# Mutating a minibinder against BMA-MXL-2

The target is BMA-MXL-2, isoform b, from Chromadorea, possibly just one domain of it: MSSNSSPETRGGSRDSKNSPDSTDRKKATHLRCERQRREAINIGYQELKELLPSSFSPIGCKTTNAAILFRAADYLNQLKKEEENLNETLSQLAAQVSALELIAKQYENMAVNSCTSNKSSIQCQIIQAFLDSCFASFRRQVNVSSLQSVIETLLPWVEIVDYDKISRDTLDAVYKC

The starting design is a 72-residue minibinder: SREELVKNMREFLKEQEKSQKENIKESKEAIKSSGGMSDEVKEELLQVVDIAELLMRKPFKGMFKMVELLAS

The two are predicted to dock like this:
Amino acid sequence: MSSNSSPETRGGSRDSKNSPDSTDRKKATHLRCERQRREAINIGYQELKELLPSSFSPIGCKTTNAAILFRAADYLNQLKKEEENLNETLSQLAAQVSALELIAKQYENMAVNSCTSNKSSIQCQIIQAFLDSCFASFRRQVNVSSLQSVIETLLPWVEIVDYDKISRDTLDAVYKC
Amino acid sequence: SREELVKNMREFLKEQEKSQKENIKESKEAIKSSGGMSDEVKEELLQVVDIAELLMRKPFKGMFKMVELLAS
């Protein structure tokens, strides 16, 4: 039924300055604003809770707003750490790809440019066998798991690789038939 | 003939060594002039280019020695 109208009207009041009725309206407005604020805060917590991983499934437990905040902070820290780790992995992979692309380009240029009309087959065989032997030695002694490990193991390898032996083995392999 | 092979291999290796030096220089200049990378990424890629140069320097020296063995 209609119950929203007040039966005693304020039109009967002649003194409206700083009356209790004016104070009551200010109180009611303040209470409505505070309730709307609390509801907005609760909606925000629910939205935050729904973004968190659903791996938490407490049986018979109510998740408090404080617990939601702590879990969100933990999750944000986890995501920051994962982003840092992924950026490091991407940087390491990009460095490896760039080094391999420079080396591959140089080897392809050698293979393409080694052709002269009547002698390219022998020249290509010698160069390819030499490079294959170098890569075999490289794979045994250089650690390519990170940029730092490449730097640390490459300089010793460059100093100890026996190019005289590789050269003789290459020529023997090509000319032994 | 063996003399012709040795001559062709010497010329080939000299051209490849020159091309490598030019490729290294061009790669460094492209990295330094890139507008889309941070200074830390630029320095890391420059280290990659230095590593690639080291990986090729000694094989070139070894190949020149191999050509002289073939000539003797």
């Amino acid at each position: 039924m209609s119950s929203n109208s007040s039966p005693e009207t304020r039109g009967g009041s002649r003194d409206s300055k700083n009356s209790p009725d004016s104070t009551d309206r200010k109180k009611a407005t303040h209470l409505r604003c505070e309730r709307q604020r609390r509801e907005a805060i609760n909606i925000g917590y629910q939205e935050l809770k729904e973004l968190l991983p659903s791996s938490f499934s407490p049986i018979g437990c109510k998740t408090t707003n404080a617990a939601i905040l702590f879990r969100a902070a933990d999750y944000l820290n986890q995501l920051k750490k994962e982003e840092e780790n992924l950026n490091e992995t991407l940087s390491q992979l990009a460095a490896q790809v760039s080094a391999l692309e420079l080396i591959a380009k140089q080897y392809e240029n050698m293979a393409v440019n080694s052709c002269t009309s009547n002698k390219s087959s022998i020249q290509c065989q010698i160069i390819q066998a030499f490079l294959d032997s170098c890569f075999a030695s490289f794979r045994r002694q250089v650690n390519v798991s990170s940029l730092q490990s490449v730097i640390e193991t490459l300089l010793p390898w460059v100093e100890i690789v026996d190019y005289d032996k590789i050269s003789r083995d290459t020529l023997d392999a090509v000319y032994k038939c | 003939s063996r003399e012709e092979l040795v001559k062709n291999m010497r010329e080939f290796l000299k051209e490849q060594e020159k091309s490598q030096k030019e490729n290294i220089k061009e790669s460094k200049e492209a990295i330094k002039s890139s507008g889309g990378m941070s200074d830390e990424v630029k320095e890391e890629l420059l280290q990659v280019v230095d590593i690639a140069e080291l990986l090729m320097r000694k094989p070139f020296k070894g190949m020149f020695k191999m050509v002289e063995l073939l000539a003797s």

The structures here are modeled, and every effect on binding is a prediction drawn from them.

The binder lays two helices against a largely helical surface. On its first helix, L5, M9, F12, Q16 and Q20 meet the target between Q106 and I127. Its second helix presents a long nonpolar stripe, from V48 against target A99 to L70 against target Y175.

Each variant is made from the best design so far, called the template. All mutations are in the binder, and every residue numbered above 72 belongs to the target.

1. Q: Is the F12W variant a predicted improvement over the template? A: No, it's on par. On the first helix, F12 rests against target M110, N113, S114 and I127. The larger tryptophan keeps these neighbors and reaches K119 without evident benefit, so F12 stays.

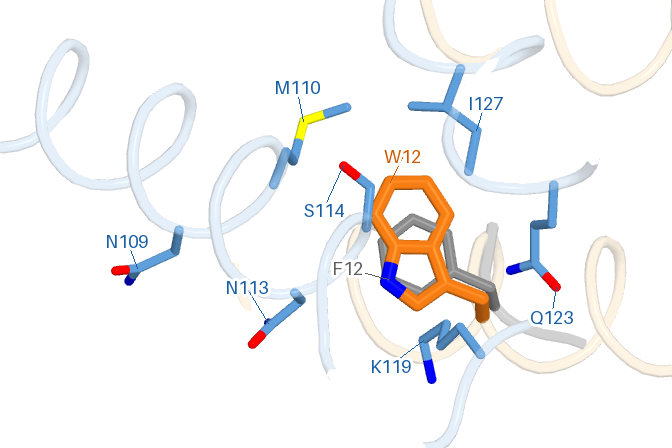
F12W near target M110, N113, S114, K119 and I127, with the old side chain gray, the new one orange and target residues blue. Here and below, any dashes link polar atoms that lie close in one sampled model; the text counts only contacts that most of the models share.

2. Q: Does Q20L/E44Q leave predicted affinity intact? A: Yes, it is intact. Leucine only grazes target Q106, where Q20 sits snugly, and position 44 on the second helix remains marginal. Small contact gains and losses elsewhere may cancel out. The template is unchanged.

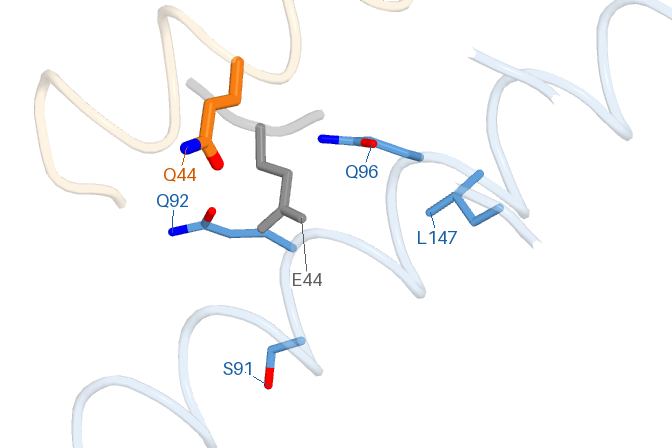
E44Q beside target Q92, Q96 and L147.

3. Q: Should E44G/G62V bind worse than the template? A: Yes, it is predicted to bind worse. Both second-helix positions start with only light contact, and the variant cannot be placed reliably. Valine might crowd target F130, Y163 and S167, or the new glycine might loosen the helix. Neither is kept.

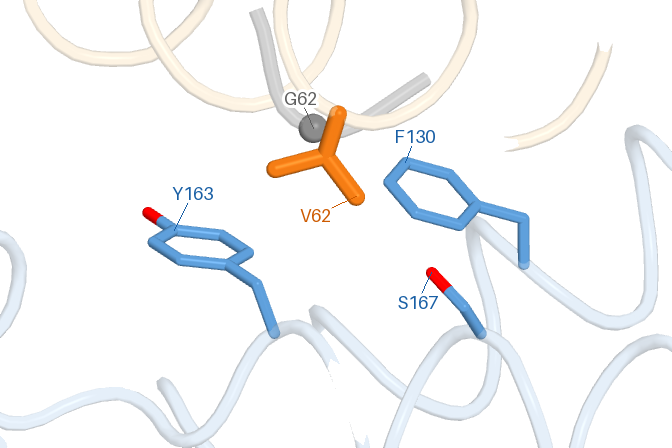
G62V with target F130, Y163 and S167.

4. Q: Does M37Y/K65R impair modeled binding? A: No, it improves binding. On the second helix, K65 hardly reaches target D164, whereas arginine forms a salt bridge with it. Loop position 37 has no consistent contact before or after. The charge pair is the likelier explanation, though the mutations are not tested apart. Both enter the template.

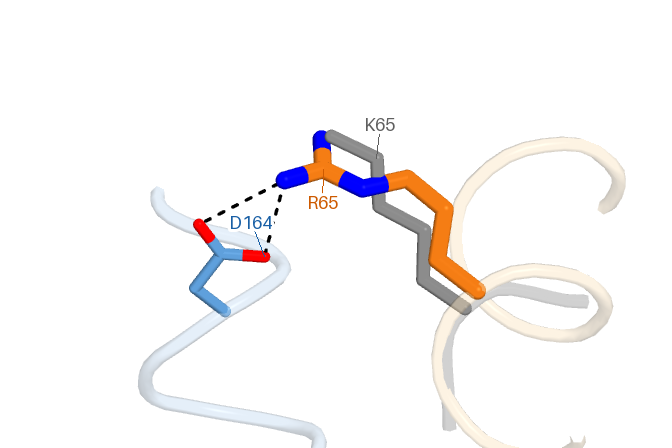
K65R beside target D164.

5. Q: Does N23D/M66Q gain or lose predicted affinity? A: It loses affinity and is set aside. Binder M66 nestles among target I126, F130, S167, T170 and L171, while N23 only brushes N109. No dependable pose emerges, but a polar amide plausibly suits the mostly oily pocket less well than methionine.

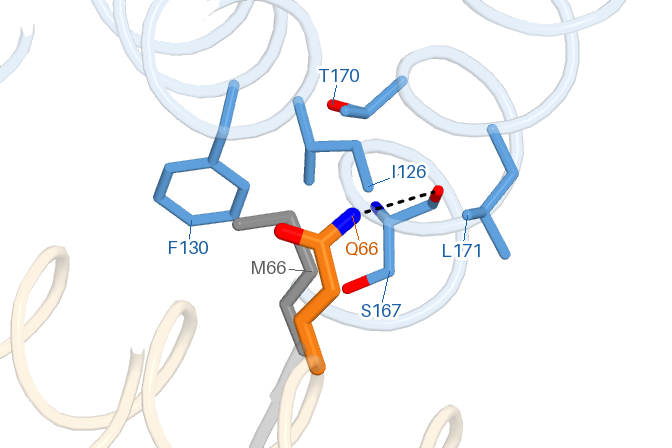
M66Q among target I126, F130, S167, T170 and L171.

6. Q: Is F12L/V41L expected to improve on the template? A: No, it's a step backward, and is dropped. Binder F12 lies against target N113, S114 and I127, while V41 skims S91. Losing the broad aromatic ring may be the cost, but the variant's placement is uncertain and V41L could contribute.

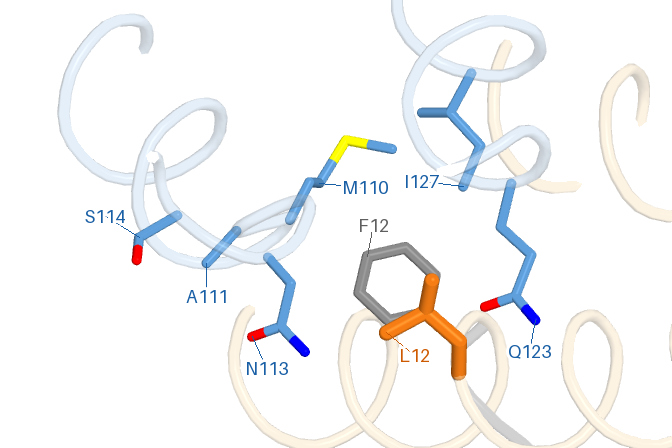
F12L with target M110, N113, S114 and I127.

7. Q: Does L5R/A52V preserve predicted affinity? A: No, affinity drops sharply, so the template stands. Binder L5 touches target Q123 and Y175, and A52 touches L102. A new charge at 5 or extra bulk at 52 could disturb these contacts, with no trustworthy structure to distinguish the two.

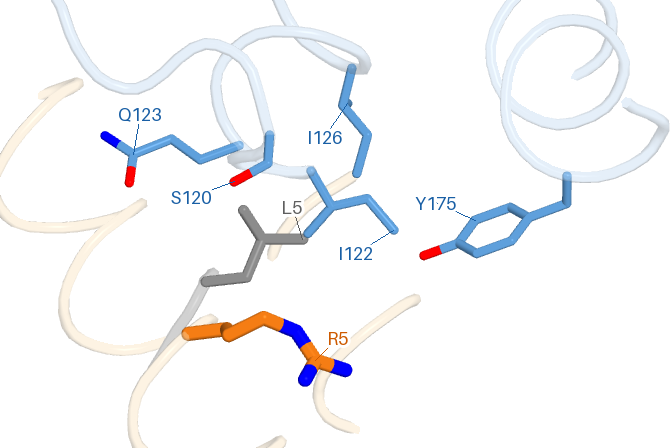
L5R near target I122, Q123 and Y175.

8. Q: Should we expect V41I/L55D to bind worse than the template? A: No, it is predicted to bind better. In the middle of the second helix, L55 lies against target I103, F138, L154 and W157. Aspartate instead hydrogen-bonds to Y107 and Y163 while touching W157 and V158, so the tyrosine hydroxyls seem to accommodate a polar group in this oily patch. Binder I41 also settles against S91, and Y37 gains a hydrogen bond to S98. The credit cannot be divided, and both mutations carry forward.

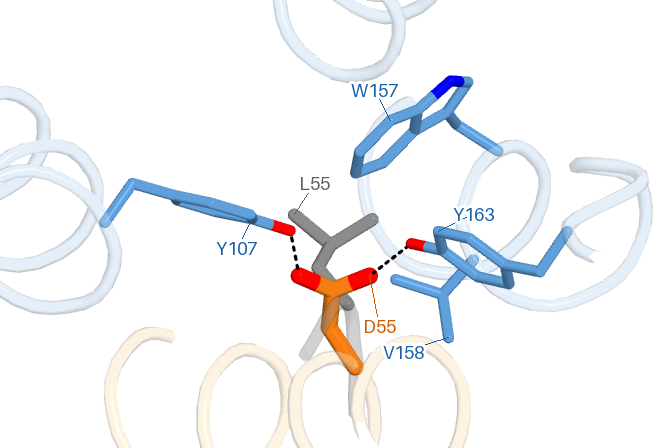
L55D with target Y107, W157, V158 and Y163, the old binder overlaid on the new pose.

9. Q: Does Q20L/Q47N impair predicted binding? A: Yes, severely, and neither is kept. Binder Q20 now hydrogen-bonds to target Q106, which a leucine side chain cannot do, and Q47 leans on I151. Since variant 2 tolerates Q20L, the cost may lie in that newer bond or in shortening residue 47. The model is too uncertain to say.

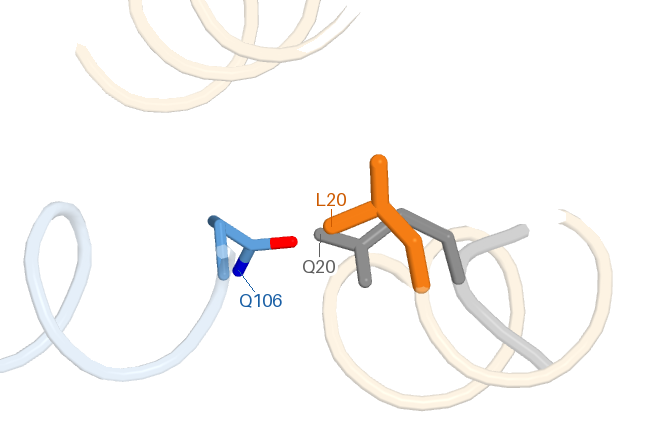
Q20L beside target Q106, the variant overlaid on the earlier design's pose.

10. Q: Does Q20N/I51Y gain or lose modeled affinity? A: It loses a great deal and is discarded. The shorter N20 still touches target Q106 but gives up the hydrogen bond. Binder Y51 keeps L155 but loses L154, while Y37 and E44 also shed contacts. Either reduced reach or a bulky ring shifting the second helix could be responsible.

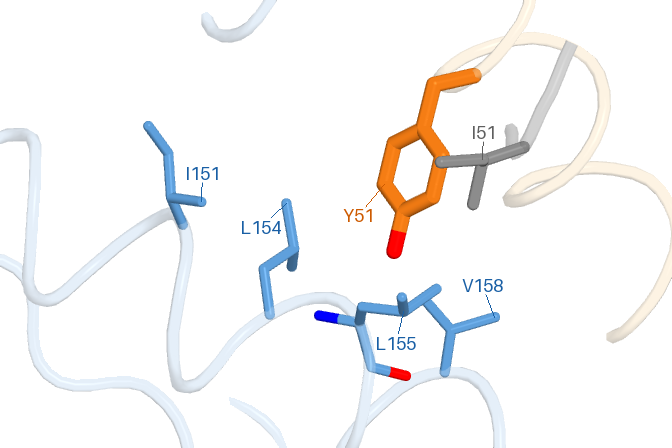
I51Y with target I151, L154, L155 and V158.

11. Q: Is M63D a predicted improvement over the template? A: No, it's a large step backward, so M63 stays. That methionine sits against target M110 and F130. The variant finds no convincing pose, probably because burying a carboxylate against these nonpolar side chains strips away its water without supplying a partner.

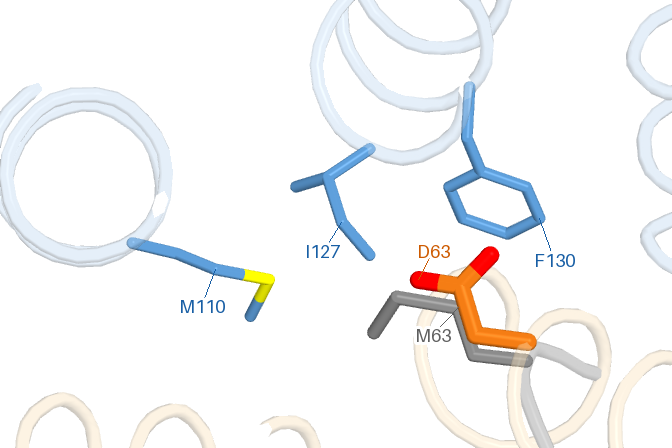
M63D with target M110, I127 and F130, the variant overlaid on the earlier design's pose.

12. Q: Does L5Y leave computed affinity intact? A: No, it falls steeply, and L5 stays. Near the start of the first helix, leucine fits against target I122 and Q123. Tyrosine's placement is unresolved, but this result and variant 7 suggest little tolerance for larger, more polar side chains here.

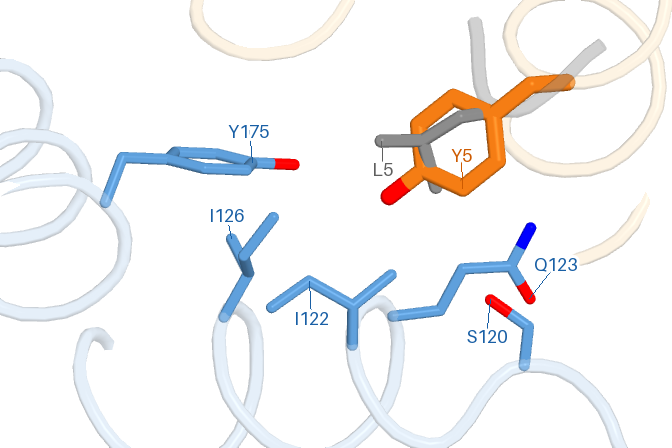
L5Y near target I122, Q123, I126 and Y175.

13. Q: Should P59M bind worse than the template? A: No, it is predicted to bind far better. Proline contacts target F130 and Y163, and methionine keeps both while extending to Y107 and M110. Binder K58 gains a hydrogen bond to the V161 backbone, although M56 and L5 lose some contact. Methionine probably fills the pocket more fully, and removing proline may steady the second helix. This becomes the template.

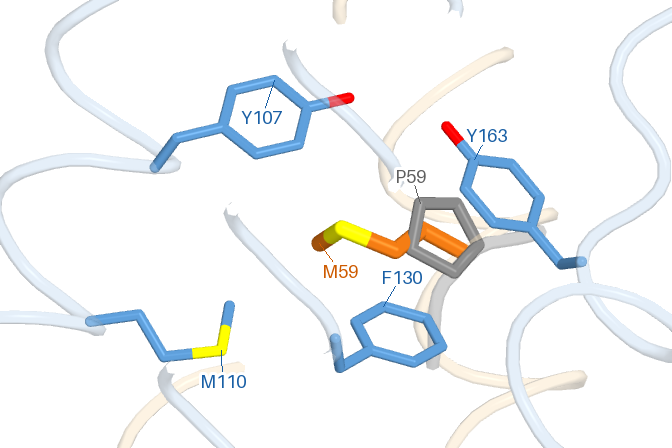
P59M among target Y107, M110, F130 and Y163.

14. Q: Does A30S/A52V impair modeled binding? A: No, binding is left intact. Position 30 makes no lasting target contact, while position 52 goes from grazing target Q106 to resting on I103. This points toward L5R as the problem in variant 7, albeit on an earlier template. Neither mutation is adopted.

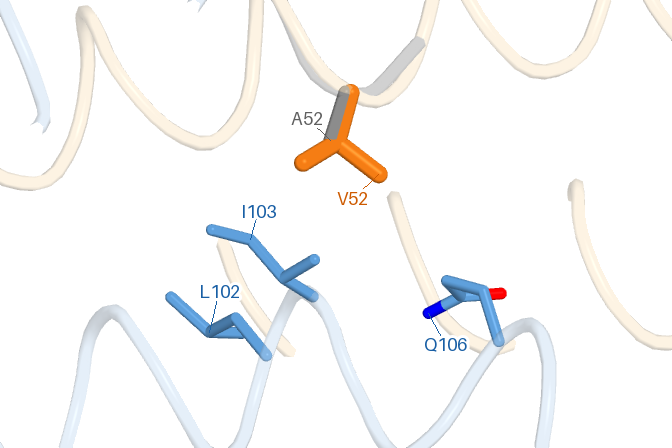
A52V with target L102, I103 and Q106.

15. Q: Does Q16N/G36K gain or lose predicted affinity? A: Neither, so the template holds. Binder N16 keeps the hydrogen bond to target N113 but no longer lies against M110. In the loop, lysine only skims S91, as glycine does.

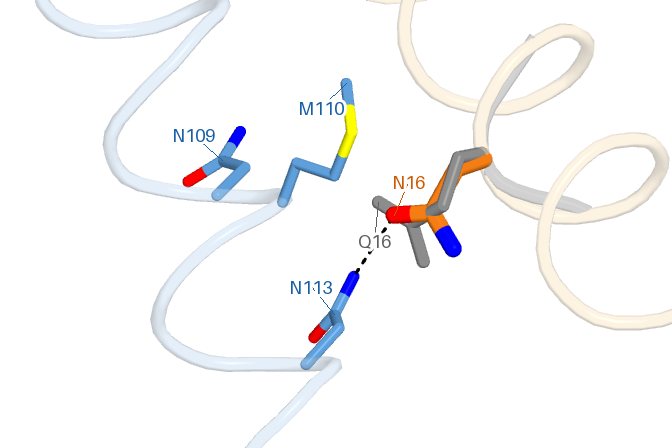
Q16N near target N109, M110 and N113.

16. Q: Is S19I/E44Q expected to improve on the template? A: No, it's on par and is not kept. Binder I19 just brushes target N113. Q44 retains L147 and I151 and adds a hydrogen bond to Q148, which may merely replace one to water.

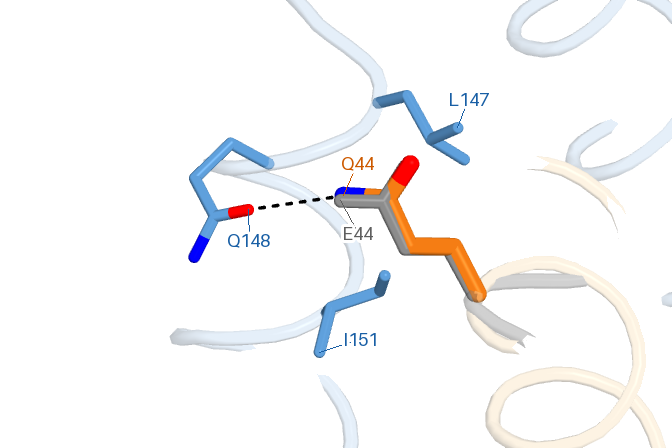
E44Q beside target L147, Q148 and I151.

17. Q: Does L70I preserve predicted affinity? A: Yes, affinity is intact. At the end of the second helix, the side chain trades target Y175 for L171, apparently an even exchange of nonpolar contacts. L70 stays.

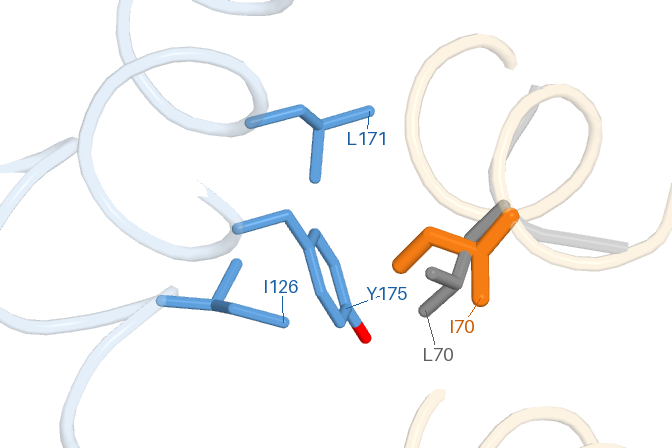
L70I with target I126, L171 and Y175.

18. Q: Should D55S bind worse than the template? A: No, it is predicted to bind about the same. Serine keeps the hydrogen bond to target Y107 and the contact with V158, but loses Q106, Y163 and W157. Binder K58 also loses its bond to V161. A negative charge at 55 thus seems unnecessary, though D55 remains in the template.

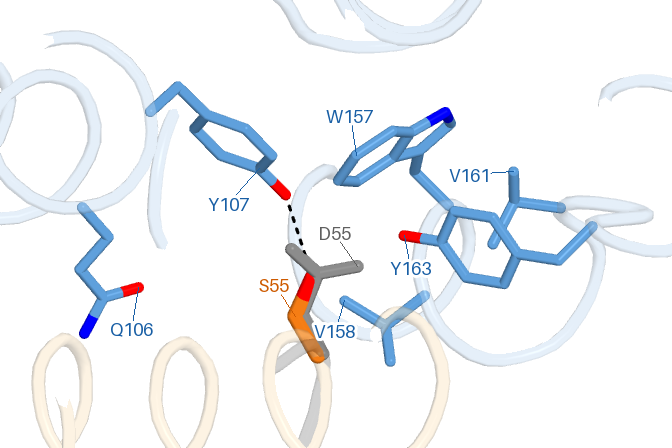
D55S among target Q106, Y107, W157, V158 and Y163.

The best design overall is variant 13, which carries M37Y/V41I/L55D/P59M/K65R and is predicted to bind far better than the start, with a confidently modeled interface: SREELVKNMREFLKEQEKSQKENIKESKEAIKSSGGYSDEIKEELLQVVDIAELDMRKMFKGMFRMVELLAS

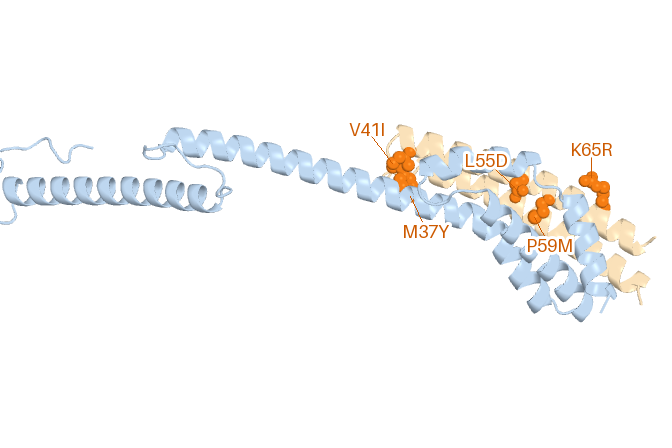
The final complex, with the target pale blue, the binder pale orange and side chains changed from the start as orange spheres.

For this target, the predictions favor a nonpolar core of methionines at binder positions 59, 63 and 66, gathered around target F130 and reaching M110 and I126. P59M is the one gain traced to a single mutation. Leucine at 5 and an aromatic ring at 12 appear to anchor the first helix.

Beside that core, they favor a small hydrogen-bonding residue at 55, aspartate or serine, facing target Y107, and arginine at 65 facing D164. D55 and R65 arrive with I41 and Y37, respectively, so their individual contributions remain inferences.

The predictions argue against aspartate at 63 and tyrosine at 5. Paired mutations also suggest caution with a charge at 5, a polar residue at 66, extra bulk at 51 or 62, and replacing Q20 once it bonds to target Q106. Modest changes at 16, 44, 52 and 70 are tolerated, but an added contact does not by itself mean better predicted binding.